Reading side-chain swaps in a minibinder for FlgN

The target is the FlgN protein from Eubacteriales.

Target sequence: MASLIDDLIDVLSEECEEYRELTGISGKKMKVIVRQDLDTLQKITAEEQEHTGKLINLEKKREAVAKDIAMVLNQDEENLTVKDIINVLHSQKEVQGRLMKVHDELKQTLKNFSMVNEINKNLIRESLEIVDFNLNYLQGMYQAPETANYSKNAVNVSPKLDYGVFDAKQ

Starting binder: MSKKSKKVLKKLKKLIEKFEKKYGDDSNKKLILVFIIYLDKKIMEDDDPDNPKAELKVRQEIQDMMAELIKAMKEEKKEEE

Predicted structure:
């Protein structure tokens, strides 16, 4: 049991590291895109692919370790969660405390990752809606040259600038 | 790749092809970069911290697509030079 819990703690610790790396990359990505630096963007995308691949493998490893833990606990649940395992460890308080600590750390790390991504999402959304408007307008100008006195084609592309929800207040 | 992401990708590819014929590669590069940014936004829209396994799979697919688009942009730049 204790060695399986140590394996679980190690997997969760590795996930924290990989999500921290992705958070740092996501924080820099907008600046690289604005500069149109394709070489740096290619490097960043490759780094994202590497960390995402490691996380996919770590999730598979976590599932396997959790399944082994469930078998030792004589539990028939295929989806035994880390929280469920923490609750069962009440008689092994040192190991329980270590698992709780790394689980809380992962929660905070995922929260930070989501926060940085939400900031970038809002900036990207505003930029893309403006570009989509300009692209649709240019297409309309070049698609109907013989209707110059026309009040526009039947396609009414009034851009609705949907900034989305800025989650900081609502 | 989700159904919504496929529809958006197809629409953007058609627009890029049309501008490519009309305006040449400088417009194309800017449109492709906007497209890459839009795909990154789609990753962030599907982000669910309560279900990270499903999110990782979507992230991987879109990151692979971004890598292929960047590679294609760099190869087209070489052929014109």
């Amino acid at each position: 049991m204790a060695s399986l819990i140590d394996d679980l703690i190690d997997v969760l610790s590795e996930e924290c590291e990989e999500y921290r790396e992705l958070t740092g990359i996501s924080g820099k990505k907008m600046k690289v895109i604005v500069r149109q630096d394709l070489d740096t963007l290619q490097k960043i995308t490759a780094e994202e692919q590497e960390h995402t691949g490691k996380l996919i493998n770590l999730e598979k490893k976590r599932e396997a370790v959790a399944k082994d833990i469930a078998m030792v606990l004589n539990q028939d649940e295929e989806n035994l969660t880390v929280k469920d395992i923490i609750n069962v460890l009440h008689s092994q308080k040192e190991v329980q405390g270590r698992l709780m600590k790394v689980h809380d750390e992962l929660k905070q790390t995922l929260k930070n990752f989501s926060m940085v991504n939400e900031i970038n999402k809002n900036l990207i959304r505003e930029s893309l809606e403006i570009v989509d408007f300009n692209l649709n307008y240019l297409q309309g100008m070049y698609q109907a040259p013989e209707t110059a006195n026309y009040s526009k084609n039947a396609v009414n592309v009034s851009p609705k600038l949907d900034y989305g929800v800025f989650d900081a207040k609502q | 790749m989700s159904k919504k992401s496929k529809k958006v990708l197809k629409k953007l590819k058609k627009l890029i092809e049309k501008f490519e014929k009309k305006y040449g590669d400088d417009s194309n590069k800017k449109l492709i970069l906007v497209f890459i940014i839009y795909l990154d936004k789609k990753i962030m829209e599907d982000d669910d911290p309560d279900n990270p396994k499903a999110e990782l799979k979507v992230r991987q697919e879109i990151q692979d697509m971004m890598a292929e688009l960047i590679k294609a942009m760099k190869e087209e730049k070489k052929e014109e030079e």

All structures and binding effects here are predicted by computation rather than measured in a laboratory.

With the starting binder as the reference, does putting arginine in place of its Lys22, phenylalanine in place of Met44 and lysine in place of Leu56 reduce affinity? Yes, predicted affinity falls sharply. In the reference, Leu56 rests against the target's Tyr19, Leu55 and Ile56, and Met44 against its Asn117. A charge on that greasy patch could be costly, but the design has no reliable pose to show it.

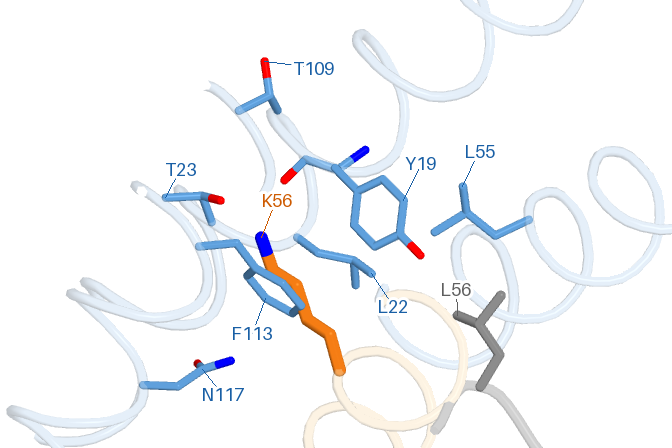
Lysine in place of Leu56, laid onto the earlier pose near Tyr19 and Leu55, with the old side chain gray, the new one orange and target residues blue. Here and below, any dashes link polar atoms that lie close in one sampled model; a bond that most other predictions lack is treated as absent in the text.

Claim: tryptophan in place of Phe19, phenylalanine in place of Tyr38 and methionine in place of Leu56 make a better binder than the reference. Agree or disagree? Disagree; it is predicted to bind worse. The original residues all meet hydrophobic target side chains, Phe19 at Leu135 and Tyr38 at Leu128. The replacements are also hydrophobic, so shape may matter, though the new pose is too uncertain to tell.

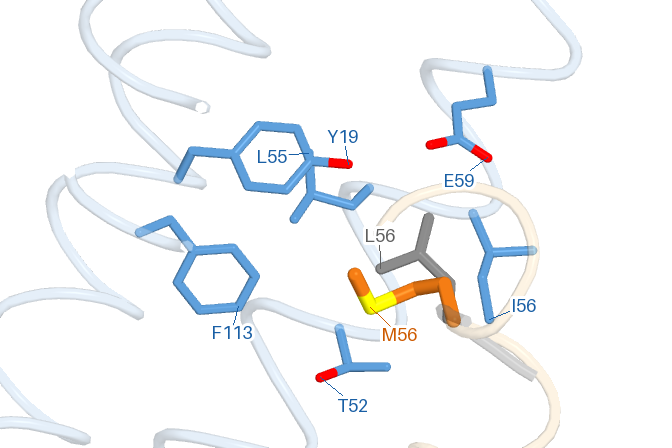
Methionine in place of Leu56, beside the target's Tyr19, Leu55 and Ile56.

With phenylalanine in place of both Leu33 and Leu56, is the binder stronger or weaker than the reference? Weaker, by prediction, again without a dependable pose. Leu33 only grazes the target's Leu38 and Leu41. Every design so far replaces Leu56, suggesting that leucine fits its patch well, although none tests it alone.

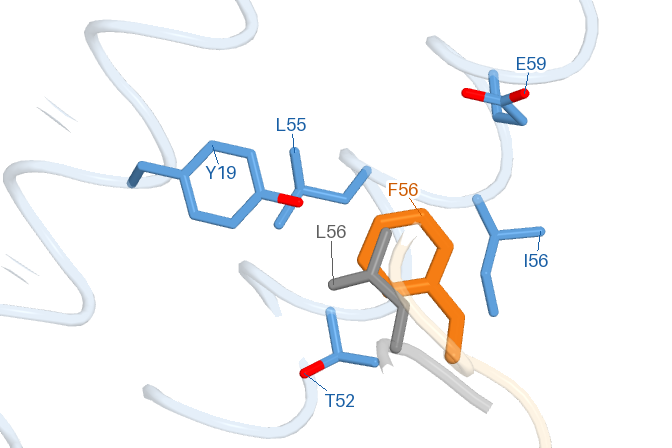
Phenylalanine in place of Leu56, near the target's Tyr19, Leu55 and Ile56.

Imagine glutamate in place of Asp40, glutamine in place of Met44 and leucine in place of Gln63. How would affinity compare? It is predicted to be higher, and this design becomes the reference. Glu40 keeps the salt bridge to the target's Lys29. Gln44 adds a hydrogen bond to the target's Asn117 and reaches its Phe113. Leu63 gives up a hydrogen bond to the target's Thr52 but still lies against its Glu48 and Gln49, whose carbon stems can accommodate a nonpolar neighbor. Any of these swaps could contribute.

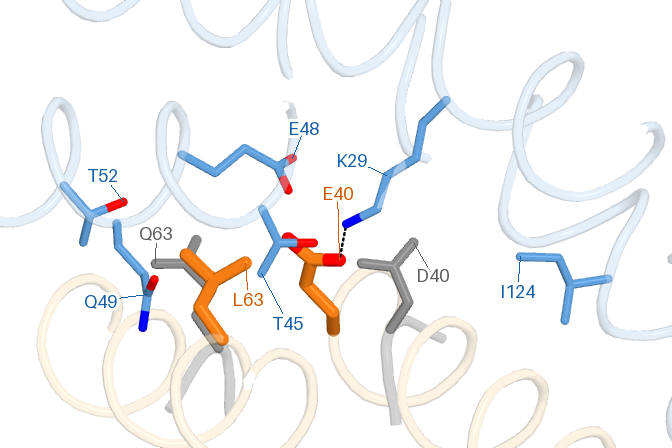
Leucine in place of Gln63 and glutamate in place of Asp40, with the target's Lys29, Glu48, Gln49 and Thr52.

Does binding rise with tyrosine in place of Leu31, leucine in place of Glu45 and aspartate in place of Leu63? No, predicted binding falls. Position 31 trades the target's Val131 for its Gln36 and Leu38, and position 45 loses a salt bridge to its Lys121. Asp63 pairs with the target's Lys29 but sits near its Glu48, where repulsion may offset that gain.

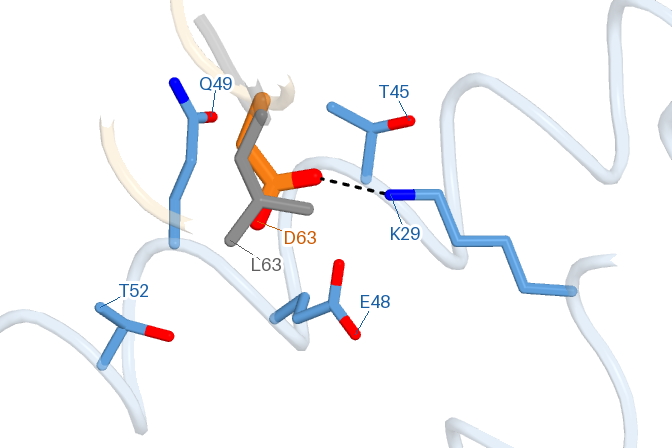
Aspartate in place of Leu63, near the target's Lys29 and Glu48.

Do proline in place of Ser27 and leucine in place of Ile37 reduce affinity? No, predicted affinity is about level, and the reference stays. Pro27 merely brushes the target's Gln36. Position 37 keeps the target's Ile33 while exchanging its Ile124 for Lys29, apparently an even trade.

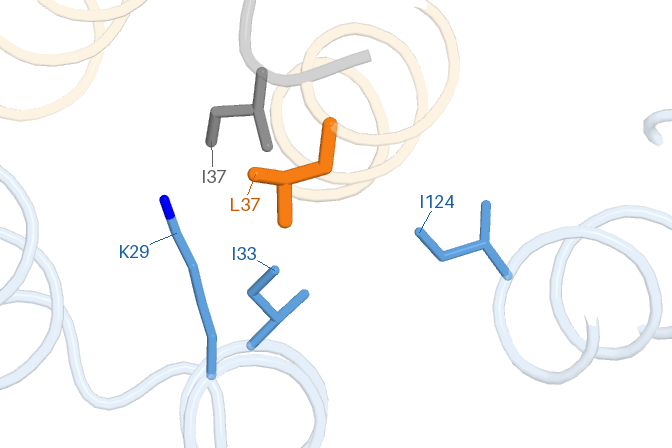
Leucine in place of Ile37, among the target's Lys29, Ile33 and Ile124.

Claim: methionine in place of Ile37, leucine in place of Pro49, glutamine in place of Leu63 and asparagine in place of Ala67 improve on the reference. Agree or disagree? Disagree; predicted binding is far worse. Ile37 and Leu63 are well seated against the target, whereas Pro49 and Ala67 hardly meet it. Without a trustworthy new pose, the contacts cannot explain the drop.

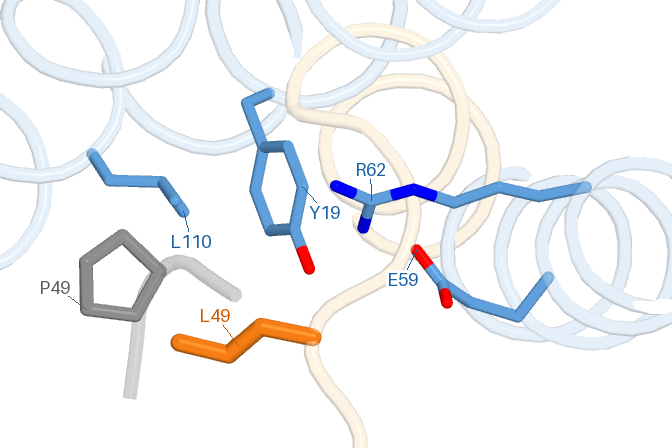
Leucine in place of Pro49, laid onto the earlier pose near the target's Arg62 and Leu110.

Is a design with threonine in place of Lys30, leucine in place of Ile37, isoleucine in place of Asp47 and glutamate in place of Pro49 stronger or weaker? Stronger in the prediction, making it the new reference. Position 30 loses a hydrogen bond to the target's Gln36, but Leu37 spans its Ile33, Ile124 and Leu128. Ile47 reaches the target's Tyr19 and Leu110, where aspartate had no lasting contact. Glu49 meets the target's Leu106 and Lys107 and makes a backbone hydrogen bond with its Arg62. Since Leu37 brought no gain earlier, the newly engaged loop at 47 and 49 is a plausible contributor.

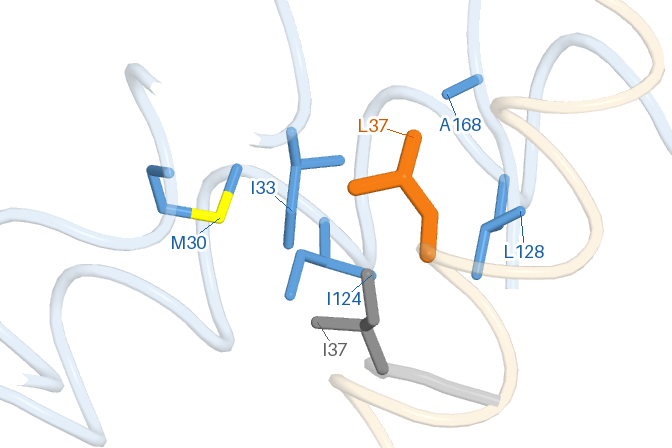
Leucine in place of Ile37, with the target's Ile33, Ile124 and Leu128.

Imagine phenylalanine in place of Tyr23, glutamate in place of Ile36, valine in place of Asp48 and glycine in place of Ala67. How would affinity compare? Lower than the reference, as modelled. Phe23 finds the target's Tyr142, and positions 48 and 67 have little contact to lose. Glu36 presses a charge against the target's Ile33 and Leu41, probably a poor match, while glycine may loosen the binder's third helix.

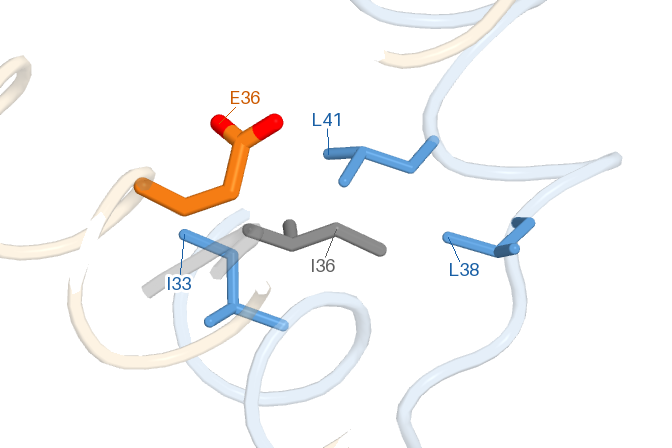
Glutamate in place of Ile36, beside the target's Ile33, Leu38 and Leu41.

Does binding rise with histidine in place of Lys22, tryptophan in place of Asn28, glutamate in place of Met66 and histidine in place of Lys74? No, it is expected to fall. His22 and Trp28 stay clear of the target. Glu66 gains a salt bridge to the target's Lys29 but leaves its Thr45. His74, likely uncharged, retains the hydrogen bond to the target's Gln42 but loses the salt bridge to its Asp39.

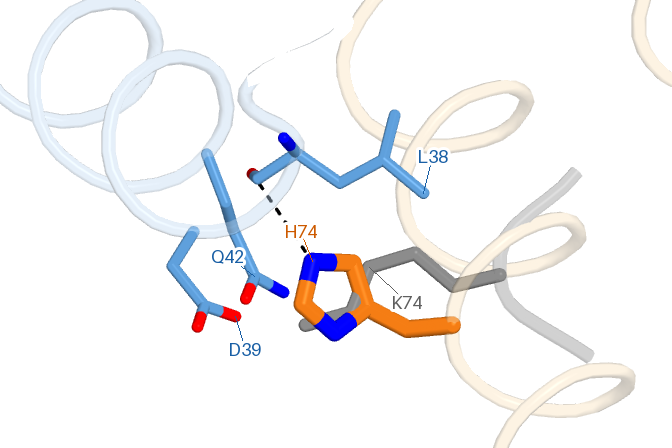
Histidine in place of Lys74, with the target's Leu38, Asp39 and Gln42.

Do isoleucine in place of Leu37 and glutamate in place of Leu63 reduce affinity? Yes, the prediction is weaker. Ile37 leaves all its hydrophobic partners. Glu63 forms a hydrogen bond to the target's Thr52 but no longer rests on its Glu48. Aspartate, glutamine and glutamate at 63 have each appeared in designs that trail their leucine reference, hinting that nonpolar packing is worth more here.

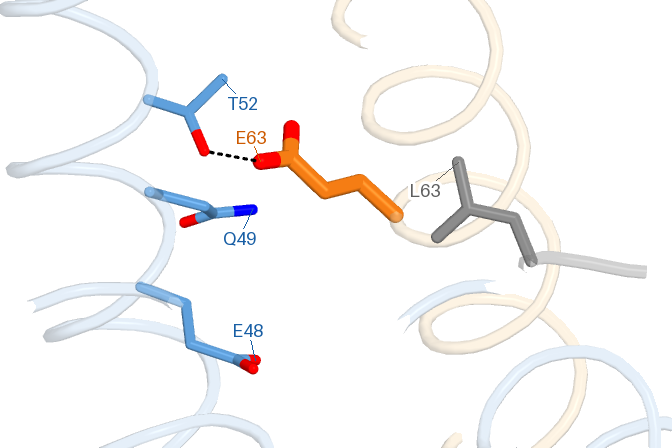
Glutamate in place of Leu63 near the target's Glu48, Gln49 and Thr52, with the old binder laid onto the new pose.

Claim: glutamine in place of Lys29, asparagine in place of Leu33, aspartate in place of Glu49 and phenylalanine in place of Arg59 make a better binder. Agree or disagree? Disagree; predicted binding is worse, and the binder docks differently. Positions 29 and 33 disengage, while Asp49 makes a hydrogen bond to the target's His103. Phe59 still touches the target's Phe113 but cannot replace arginine's salt bridge to its Glu48. The changed pose makes blame hard to assign.

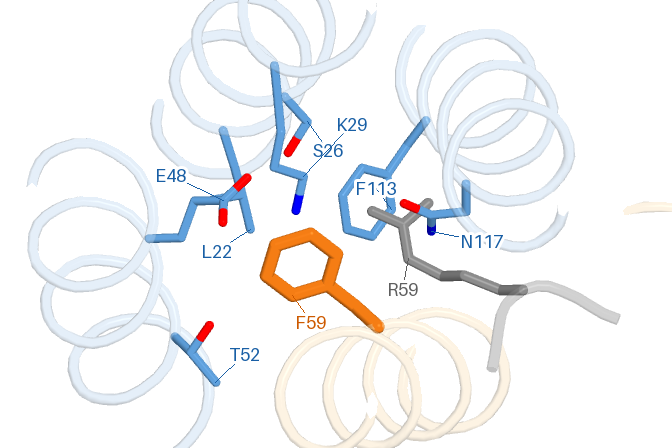
Phenylalanine in place of Arg59 near the target's Leu22, Glu48 and Phe113, with the old binder laid onto the new pose.

Is the binder stronger or weaker with leucine in place of Asn28 and glycine in place of Asp46? Weaker, according to the prediction. Position 28 is away from the target either way. Gly46 drops a hydrogen bond to the target's Ser114 and may make the loop floppier. The binder's Leu33 and Leu37 also lose some packing.

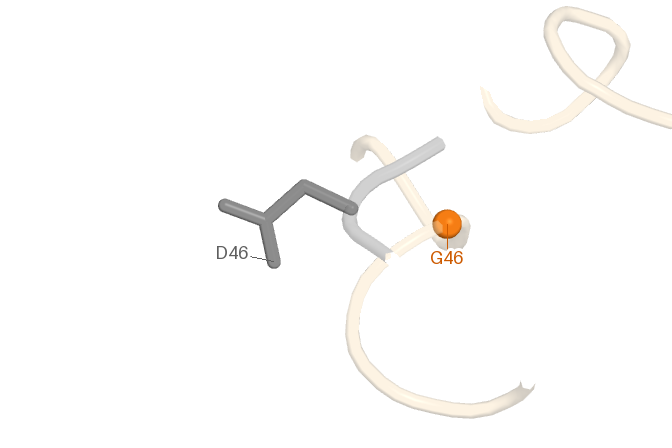
Glycine in place of Asp46, with the old binder laid onto the new pose and no target residue close enough to draw.

Imagine aspartate in place of Lys41 and tyrosine in place of Met73. How would affinity compare? Predicted affinity is higher, and this design takes over as the reference. Asp41 gives up lysine's packing on the target's Ile124 and Leu128, but removes a positive charge near its Lys121 and Arg125, which may help. Tyr73 covers the target's Leu38, as methionine did, now joined by the binder's Lys29 and Leu33.

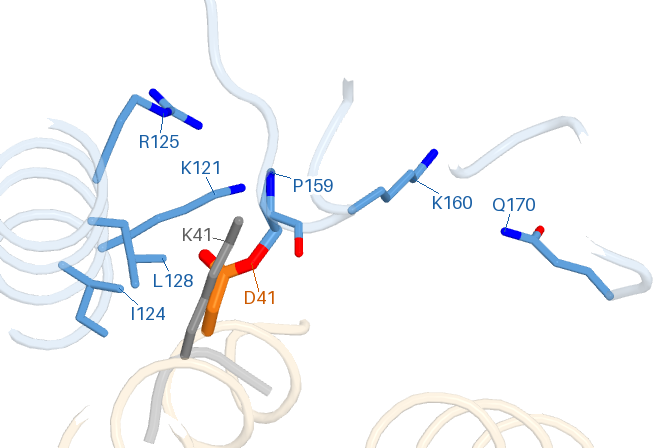
Aspartate in place of Lys41, near the target's Lys121, Ile124, Arg125 and Leu128.

Does binding rise with leucine in place of Asp41, phenylalanine in place of Ile47, proline in place of Glu49 and lysine in place of Asp64? No, predicted binding stays roughly flat, so the reference holds. Leu41 settles against the target's Lys121, Ile124 and Arg125, suggesting that an acid is not essential. Phe47 and Pro49 move toward the target's Ser114, and Lys64 loses a hydrogen bond to its Gln49. Gains and losses seem to cancel.

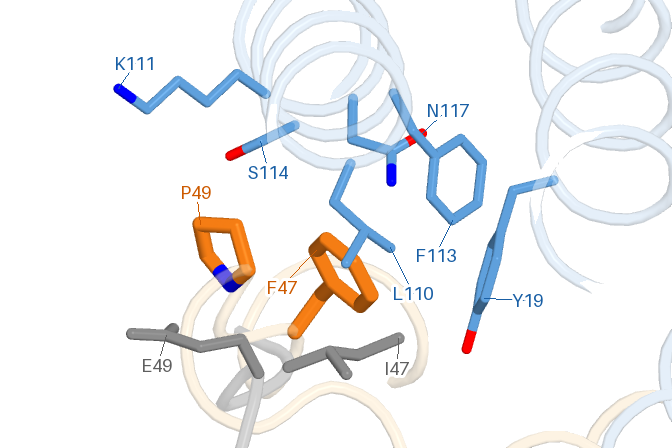
Phenylalanine in place of Ile47 and proline in place of Glu49 near the target's Leu110, Phe113 and Ser114, with the old binder laid onto the new pose.

Do proline in place of Ser27, glutamine in place of Pro52, asparagine in place of Asp64 and isoleucine in place of Met66 reduce affinity? No, they raise predicted affinity, giving a new reference. Gln52 offers hydrogen bonds to the target's Tyr19 and Glu59 that proline's ring cannot. Asn64 preserves the bond to the target's Gln49, Ile66 sits more firmly on its Thr45, and Pro27 makes no lasting contact. Asp46 loses its hydrogen bond to the target's Ser114, so that bond appears dispensable.

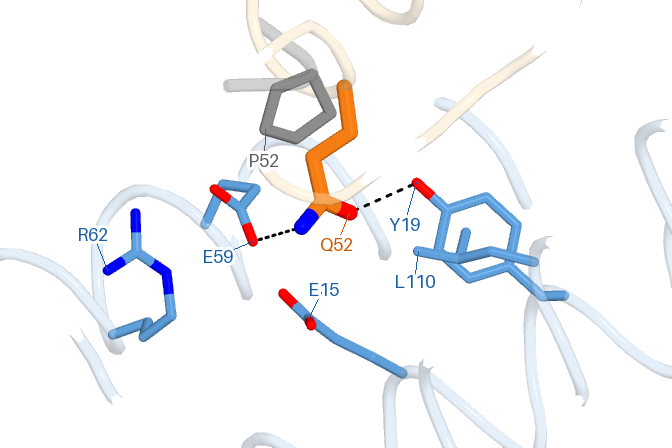
Glutamine in place of Pro52, with the target's Tyr19 and Glu59.

Claim: histidine in place of Leu9, phenylalanine in place of Leu31, methionine in place of Lys53 and phenylalanine in place of Tyr73 improve on the reference. Agree or disagree? Disagree; this design is predicted to bind worse. Positions 9 and 31 have little or no contact, and Phe73 still covers the target's Leu38. Met53 reaches the target's Ile56 and Glu59 but forfeits the salt bridge to its Glu63, one possible cause.

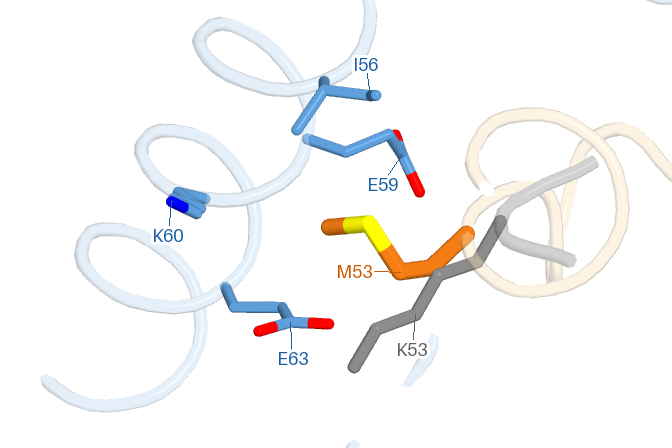
Methionine in place of Lys53, near the target's Ile56, Glu59 and Glu63.

The best design overall is therefore the reference that introduced Gln52, predicted to bind far better than the starting binder and with a confidently modelled interface.

Its sequence: MSKKSKKVLKKLKKLIEKFEKKYGDDPNKTLILVFILYLEDKIQEDIDEDNQKAELKVRQEILNMIAELIKAYKEEKKEEE

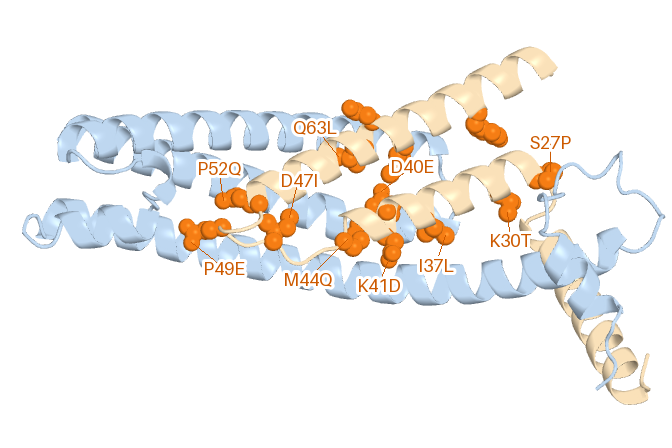
The final complex, with the target pale blue, the binder pale orange and side chains that differ from the start as orange spheres.

The predictions favor hydrophobic binder residues along the target's helices: Leu56 on Tyr19, Leu55 and Ile56; Leu37 on Ile33, Ile124 and Leu128; Ile36 on Leu41; and Leu33 and Tyr73 on Leu38. The binder's Leu63 and Ile66 cover the target's Thr45, and Ile47 meets its Phe113.

Around this packing, they favor complementary polar groups. The binder's Lys53, Arg59 and Lys74 pair with the target's Glu63, Glu48 and Asp39, while the binder's Glu40 pairs with Lys29, and its Asp41 and Glu45 with Lys121. Binder amides at 44, 52 and 64 supply hydrogen bonds.

The predictions argue against replacing Leu56, placing polar side chains at 33, 36 or 63, removing the positive charges at 53, 59 or 74, and using glycine at 46 or 67. Because every design combines swaps, each preference remains an inference.